Nanobody substitutions against the PH domain of human Rho guanine nucleotide exchange factor 2

Target sequence: KLIHDGCLLWKTATGRFKDVLVLLMTDVLVFLQEKDQKYIFPTLDKPSVVSLQNLIVRDIANQEKGMFLISAAPPEMYEVHTASRDDRSTWIRVIQQSVR

Starting nanobody, numbered sequentially along the chain: QVQLVESGGGLVQAGGSLRLSCAASGIVYSIKDYGWYRQAPGKERELVAGINIRRNFPYYADSVKGRFTISRDNAKNTVYLQMNSLKPEDTAVYYCAADTSGGTKFDYWGQGTQVTVSS

Predicted starting complex, target first:
Amino acid sequence: KLIHDGCLLWKTATGRFKDVLVLLMTDVLVFLQEKDQKYIFPTLDKPSVVSLQNLIVRDIANQEKGMFLISAAPPEMYEVHTASRDDRSTWIRVIQQSVR
Amino acid sequence: QVQLVESGGGLVQAGGSLRLSCAASGIVYSIKDYGWYRQAPGKERELVAGINIRRNFPYYADSVKGRFTISRDNAKNTVYLQMNSLKPEDTAVYYCAADTSGGTKFDYWGQGTQVTVSS
């Protein structure tokens, strides 16, 4: 069941920012990329499906559009940036509500 | 296919400024992001600045934040790197790169332009 979705910027390990579509589902976050007018699982530097179980979301100090997703499954930390401060606040709220 | 041609490099004194240009031609609408890289003698090529086209989102290496600005002129298919407060450590060959795939690596590169900063 889809709870929320939107486009975010995924910061890669090499410091580049890639445009991704993020789907918040009942039990997972799913990252997708648009290719040829279709959505595919990205071939980026981290897995594209993240369990909400024990997921922690935190804002990034001094970056009003940035947030960290600290995942237990997979054990990764994702840095993503939203379009605005309000958008970030919305994402943090809906993720935290869905984790609980 | 995409071709990238850099220009604007040269010799400049420390504290000075230069503006690099990267003119893109070919199938430019397929470009998803641009990057500026530099390589000093004996060192690995490093990312200096990039810009995500769809989100119009520039980003920078820590070593150049506050001094360099990436921008683009959509009508001319040209990306710029304004380099201010230049230091001898900025001396390098600067390369423009473009990604059309959406992956983690750039698939098109320019020939490079030399920037030399004297003390």

All structures and binding changes here are computed predictions, not measurements.

1. In the binder's CDR3, the backbone of Gly103 hydrogen-bonds to the target's Lys18. What does glycine 103 to proline do? The substitution is predicted to be neutral, so the starting design remains the running best. Pro103 rests against the target's Thr43 and Leu44, but the bond to Lys18 disappears, as do CDR3 backbone bonds to Arg16 and Gln33 and the salt bridge from the binder's Asp99 to Arg16. New contacts, including some with the target's Gly15 and Asp19, may offset these losses.

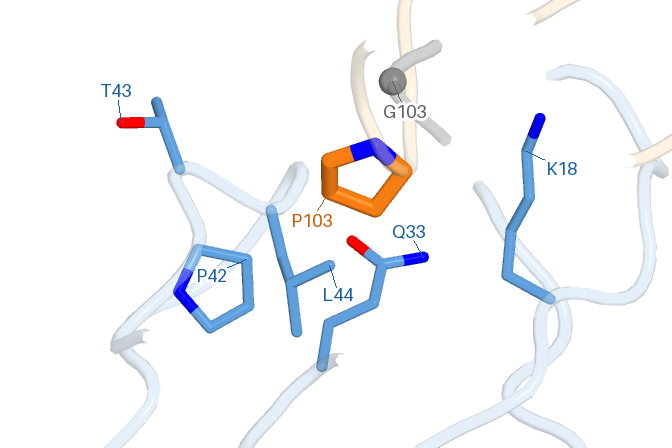
Glycine 103 to proline near Lys18, Thr43 and Leu44, with the old side chain gray, the new one orange and target residues blue. In every panel, a dashed line is a polar contact in that particular model; the description keeps to bonds found in a majority of the models.

2. The binder's Asp33 (CDR1) forms salt bridges with the target's Arg16 and Lys18, Tyr59 (CDR2) lies against Arg16 and Phe17, and Gly103 bonds to Lys18. What follows from aspartate 33 to glutamate, tyrosine 59 to phenylalanine and glycine 103 to glutamine together? Predicted affinity falls sharply. The candidate cannot be placed reliably on the target, and no one substitution can be blamed.

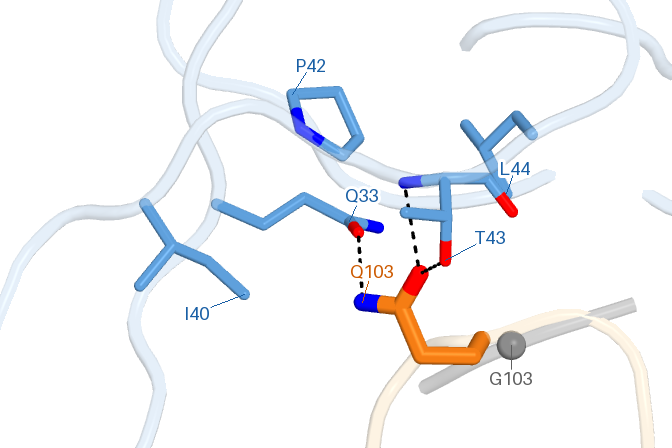
Glycine 103 to glutamine near the target's Gln33, Thr43 and Leu44.

3. Lys105 in CDR3 only grazes the target's Arg16. Does reversing its charge, lysine 105 to aspartate, matter? Predicted affinity is essentially unchanged, and the candidate is set aside. Asp105 also just brushes Arg16, probably too loosely for opposite charges to help. The binder's Arg55 loses a hydrogen bond to the backbone of the target's Cys7.

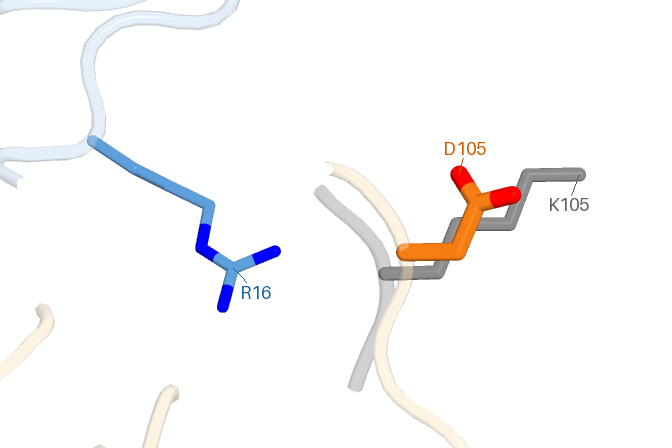
Lysine 105 to aspartate beside the target's Arg16.

4. Phe106 in CDR3 lies against the target's Arg16. How does phenylalanine 106 to tryptophan fare? Predicted affinity rises, and this candidate becomes the running best. Trp106 keeps the contact, and its larger, electron-rich ring plausibly suits the positive guanidinium group better. Elsewhere, the binder's framework Leu47 meets the target's Gly15, while Arg55 loses its bond to Cys7.

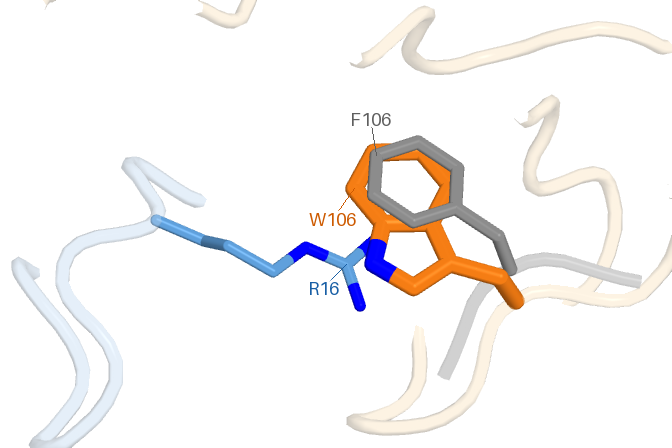
Phenylalanine 106 to tryptophan beside the target's Arg16.

5. Thr104 in CDR3 bonds through its backbone to the target's Arg16 and touches Leu44. Asp33 pairs with Arg16 and Lys18, and Lys105 skims Arg16. What about aspartate 33 to glutamate, threonine 104 to glycine and lysine 105 to arginine? The combination is predicted to be deleterious and is dropped. Glu33 keeps both salt bridges and Arg105 stays peripheral. Gly104 keeps the backbone bond but has no side chain to reach Leu44, a possible cause that this candidate does not isolate.

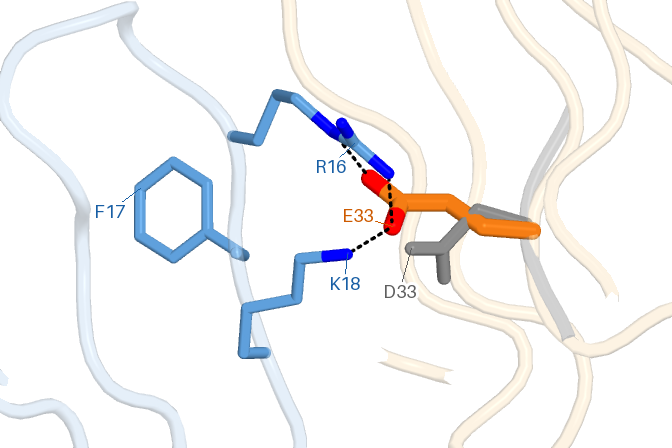
Aspartate 33 to glutamate with the target's Arg16, Phe17 and Lys18.

6. With Asp33 bridging the target's Arg16 and Lys18, what is the effect of aspartate 33 to proline? The candidate scores far below the running best in the model, which finds no dependable binding arrangement. Proline removes the negative charge and restricts the backbone, and either could be responsible.

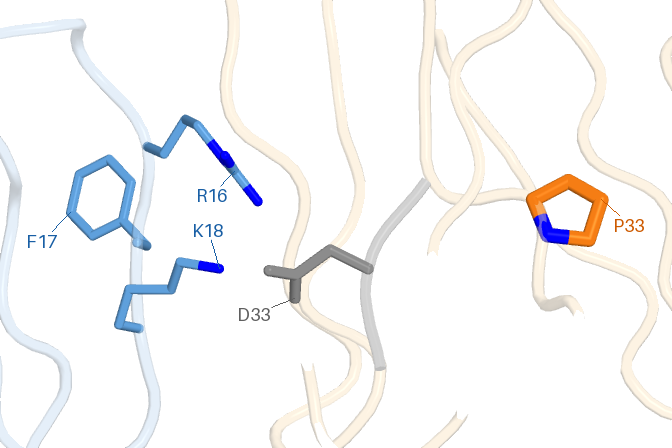
Aspartate 33 to proline, overlaid on the earlier design's pose near Arg16 and Lys18.

7. Asn56 in CDR2 makes no lasting contact with the target. What does asparagine 56 to aspartate change? It is predicted to be neutral and is not kept. Asp56 finds no steady partner either, so the added charge apparently has little to act on.

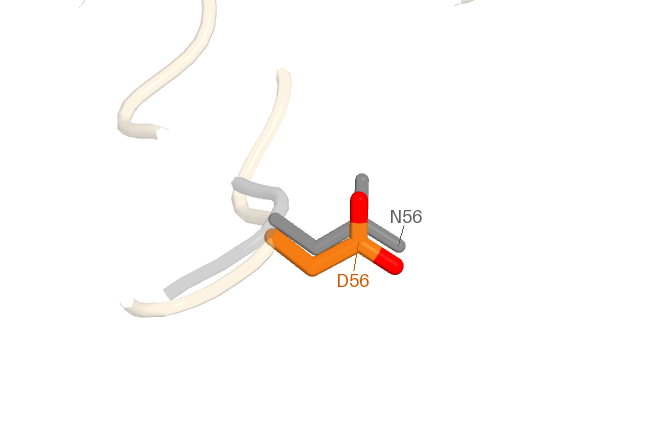
Asparagine 56 to aspartate, with no target residue close enough to draw.

8. Leucine is shaped much like Asp33, the partner of the target's Arg16 and Lys18. How does aspartate 33 to leucine compare? Predicted affinity falls steeply, and the modelled complex is unreliable. A hydrocarbon side chain cannot form salt bridges, which suggests that shape alone is insufficient here.

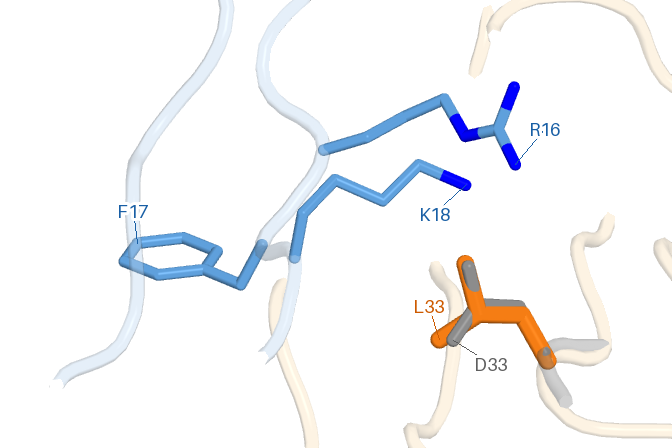
Aspartate 33 to leucine, overlaid on the earlier design's pose near Arg16 and Lys18.

9. In CDR2, Asn52 hydrogen-bonds to the backbone of the target's Phe17, and Phe57 lies against Leu9 and Phe17. In CDR3, the Gly102 backbone bonds to the target's Gln33. What comes of asparagine 52 to methionine, phenylalanine 57 to tyrosine and glycine 102 to glutamine? The modelled candidate scores below the running best. Met52 touches Leu9, Phe17, Lys18 and Asp19 but loses the hydrogen bond. Tyr57 keeps the old contacts, and Gln102 adds a bond to the backbone of Glu34. Leaving the Phe17 backbone without its partner may outweigh these gains, though the three effects cannot be separated.

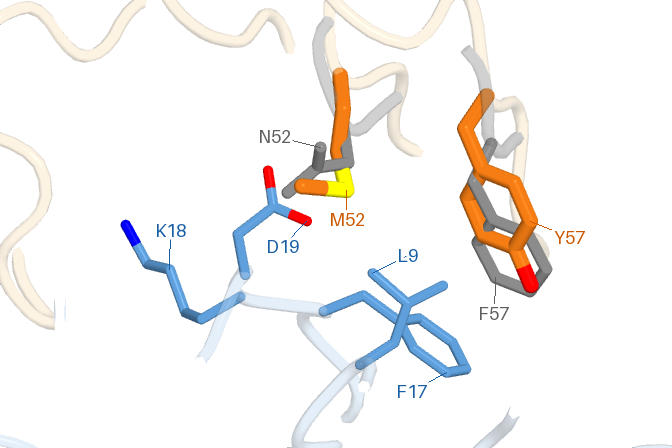
Asparagine 52 to methionine and phenylalanine 57 to tyrosine near Leu9, Phe17, Lys18 and Asp19.

10. What if aspartate 33 to tryptophan replaces the salt bridges to the target's Arg16 and Lys18 with an aromatic ring? This is predicted to be strongly deleterious, and no trustworthy complex emerges. Tryptophan suits Arg16 from position 106, but here it joins proline and leucine in suggesting that the acid is needed.

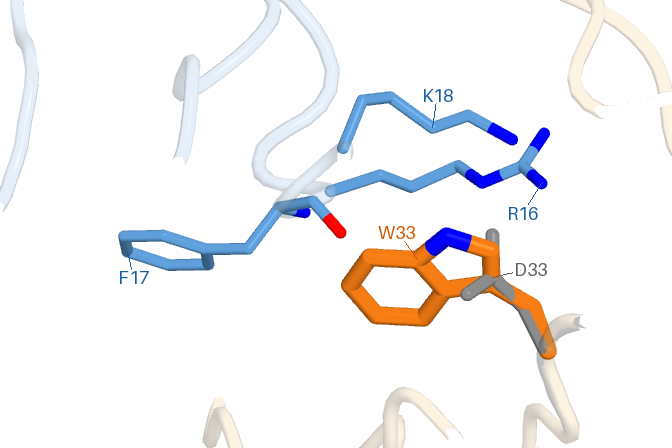
Aspartate 33 to tryptophan, overlaid on the earlier design's pose near Arg16 and Lys18.

11. Thr104 bonds to the target's Arg16 and rests on Leu44. What does threonine 104 to isoleucine bring? The candidate scores about level with the running best in the prediction and is not adopted. Ile104 preserves both interactions, so the threonine hydroxyl seems dispensable.

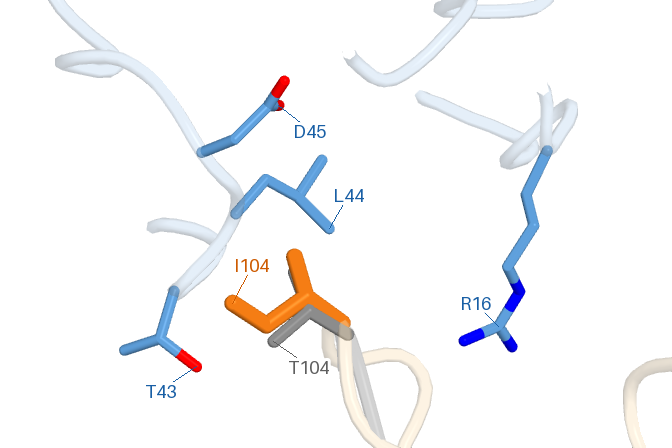
Threonine 104 to isoleucine near the target's Arg16 and Leu44.

12. The binder's Phe57 touches the target's Leu9 and Phe17, Gly103 bonds to Lys18, and Thr104 engages Arg16 and Leu44. How do phenylalanine 57 to tyrosine, glycine 103 to asparagine and threonine 104 to proline fare together? Predicted affinity falls, and none is retained. Tyr57 adds contact and a hydrogen bond with the target's His81. However, Asn103 loses the Lys18 bond and only brushes its neighbors, while Pro104 keeps the Arg16 bond but leaves Leu44. The CDR3 losses are a plausible explanation, though Tyr57 is not tested alone.

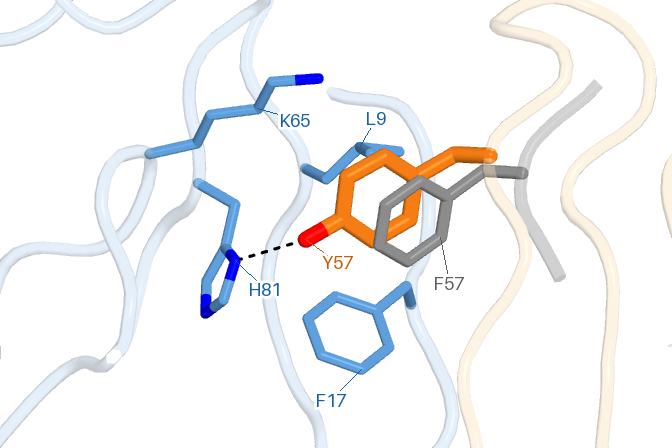
Phenylalanine 57 to tyrosine near the target's Leu9, Phe17 and His81.

13. Given that Thr104 contacts the target's Arg16 and Leu44, what happens with threonine 104 to arginine? Predicted affinity falls a long way, and the binder's placement becomes uncertain. A long, positive side chain near the target's Arg16 and Lys18 may bring both repulsion and crowding.

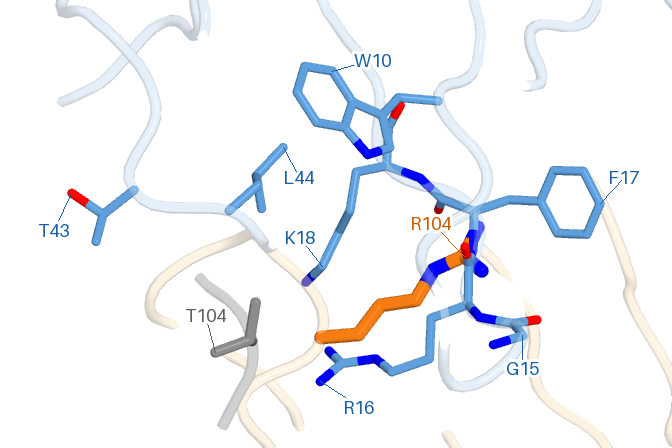
Threonine 104 to arginine, overlaid on the earlier design's pose near Arg16, Lys18 and Leu44.

14. Lys32 in CDR1 grazes the target's Glu34, Asp33 pairs with Arg16 and Lys18, and Thr104 meets Arg16 and Leu44. What results from lysine 32 to isoleucine, aspartate 33 to glutamate and threonine 104 to glutamine? The set is predicted to be beneficial and becomes the running best. Ile32 has no steady contact, and Glu33 keeps both salt bridges. Gln104 retains threonine's interactions, hydrogen-bonds to the Leu44 backbone and touches Asp45. The binder's Arg54 also gains a bond to the Glu34 backbone. Glutamine's longer, uncharged polar reach is an appealing explanation, but the credit belongs to the set.

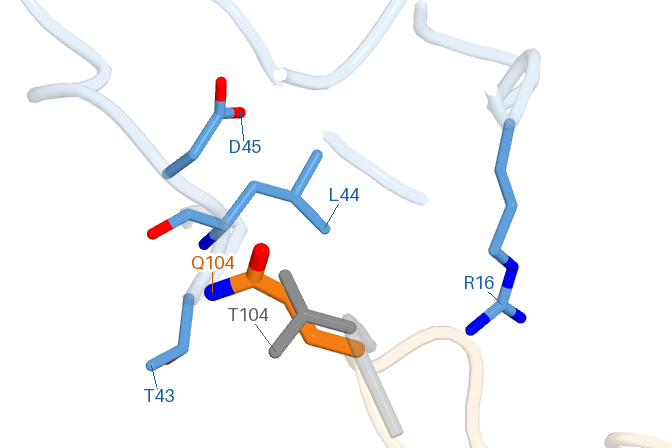
Threonine 104 to glutamine near the target's Arg16, Leu44 and Asp45.

15. The ring of Tyr59 lies against the target's Arg16 and Phe17. What does tyrosine 59 to leucine do? The candidate scores far below the running best, with no convincing predicted complex. Leucine lacks both the flat aromatic face and the hydroxyl. Candidate 2, which carried Phe59 among other changes, cannot settle which matters more.

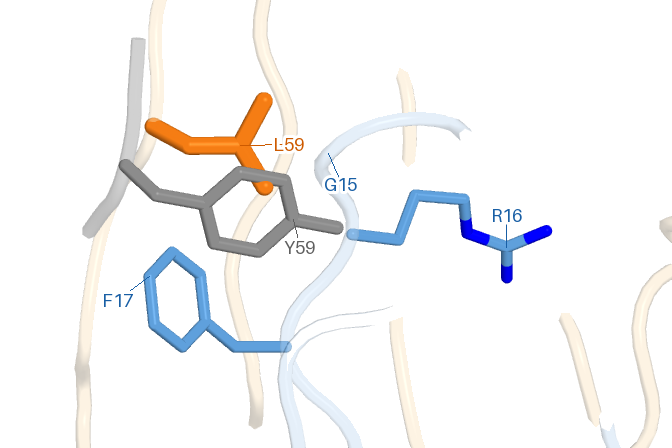
Tyrosine 59 to leucine, overlaid on the earlier design's pose near Arg16 and Phe17.

16. Ser30 in CDR1 has no stable contact with the target. What is the effect of serine 30 to arginine? Predicted affinity rises, making this the running best. Arg30 has no stable contact either, although the binder's Asn52 now touches and hydrogen-bonds to the target's Asp19. The effect may be indirect, and the contacts do not show how it arises.

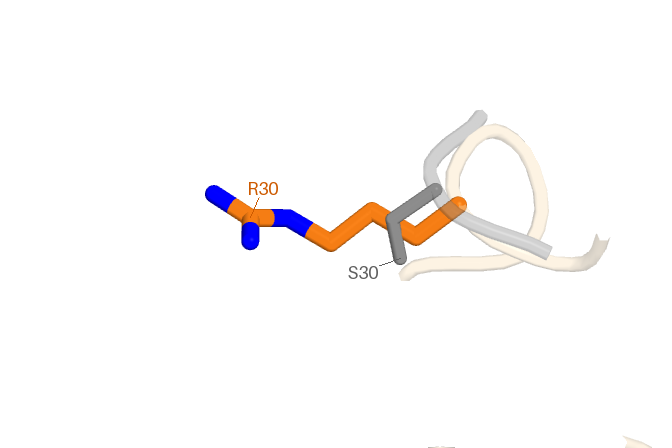
Serine 30 to arginine, with no target residue close enough to draw.

Candidate 16 is the best overall, with a confidently modelled interface and predicted affinity far above the starting design's. It carries Arg30, Ile32, Glu33, Gln104 and Trp106.

Final sequence: QVQLVESGGGLVQAGGSLRLSCAASGIVYRIIEYGWYRQAPGKERELVAGINIRRNFPYYADSVKGRFTISRDNAKNTVYLQMNSLKPEDTAVYYCAADTSGGQKWDYWGQGTQVTVSS

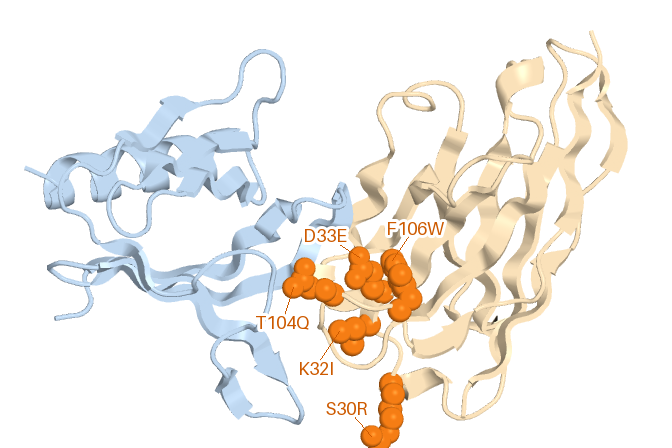
The final complex, with the target pale blue, the binder pale orange and side chains that differ from the start as orange spheres.

The predictions favor a binder built around the target's strand from Gly15 to Asp19. Its Arg16 and Lys18 pair with acids at binder positions 33 and 99, and position 33 accommodates aspartate or glutamate. Aromatic rings cover the same strand: Trp106 on Arg16, Tyr59 on Arg16 and Phe17, and Phe57 on Phe17 and nearby Leu9. The binder's Asn52 bonds to the Phe17 backbone and joins Arg54 and Arg55 around Asp19.

In CDR3, the favored design keeps backbone bonds from positions 102 to 104 to the target's Gln33, Lys18 and Arg16. Position 104 appears to suit an uncharged side chain that reaches Leu44, with glutamine in the best design. Arg30 is favored for unclear reasons, while extra acids at 56 or 105 bring no predicted gain. The predictions argue most strongly against removing the acid at 33, placing leucine at 59 or putting arginine at 104.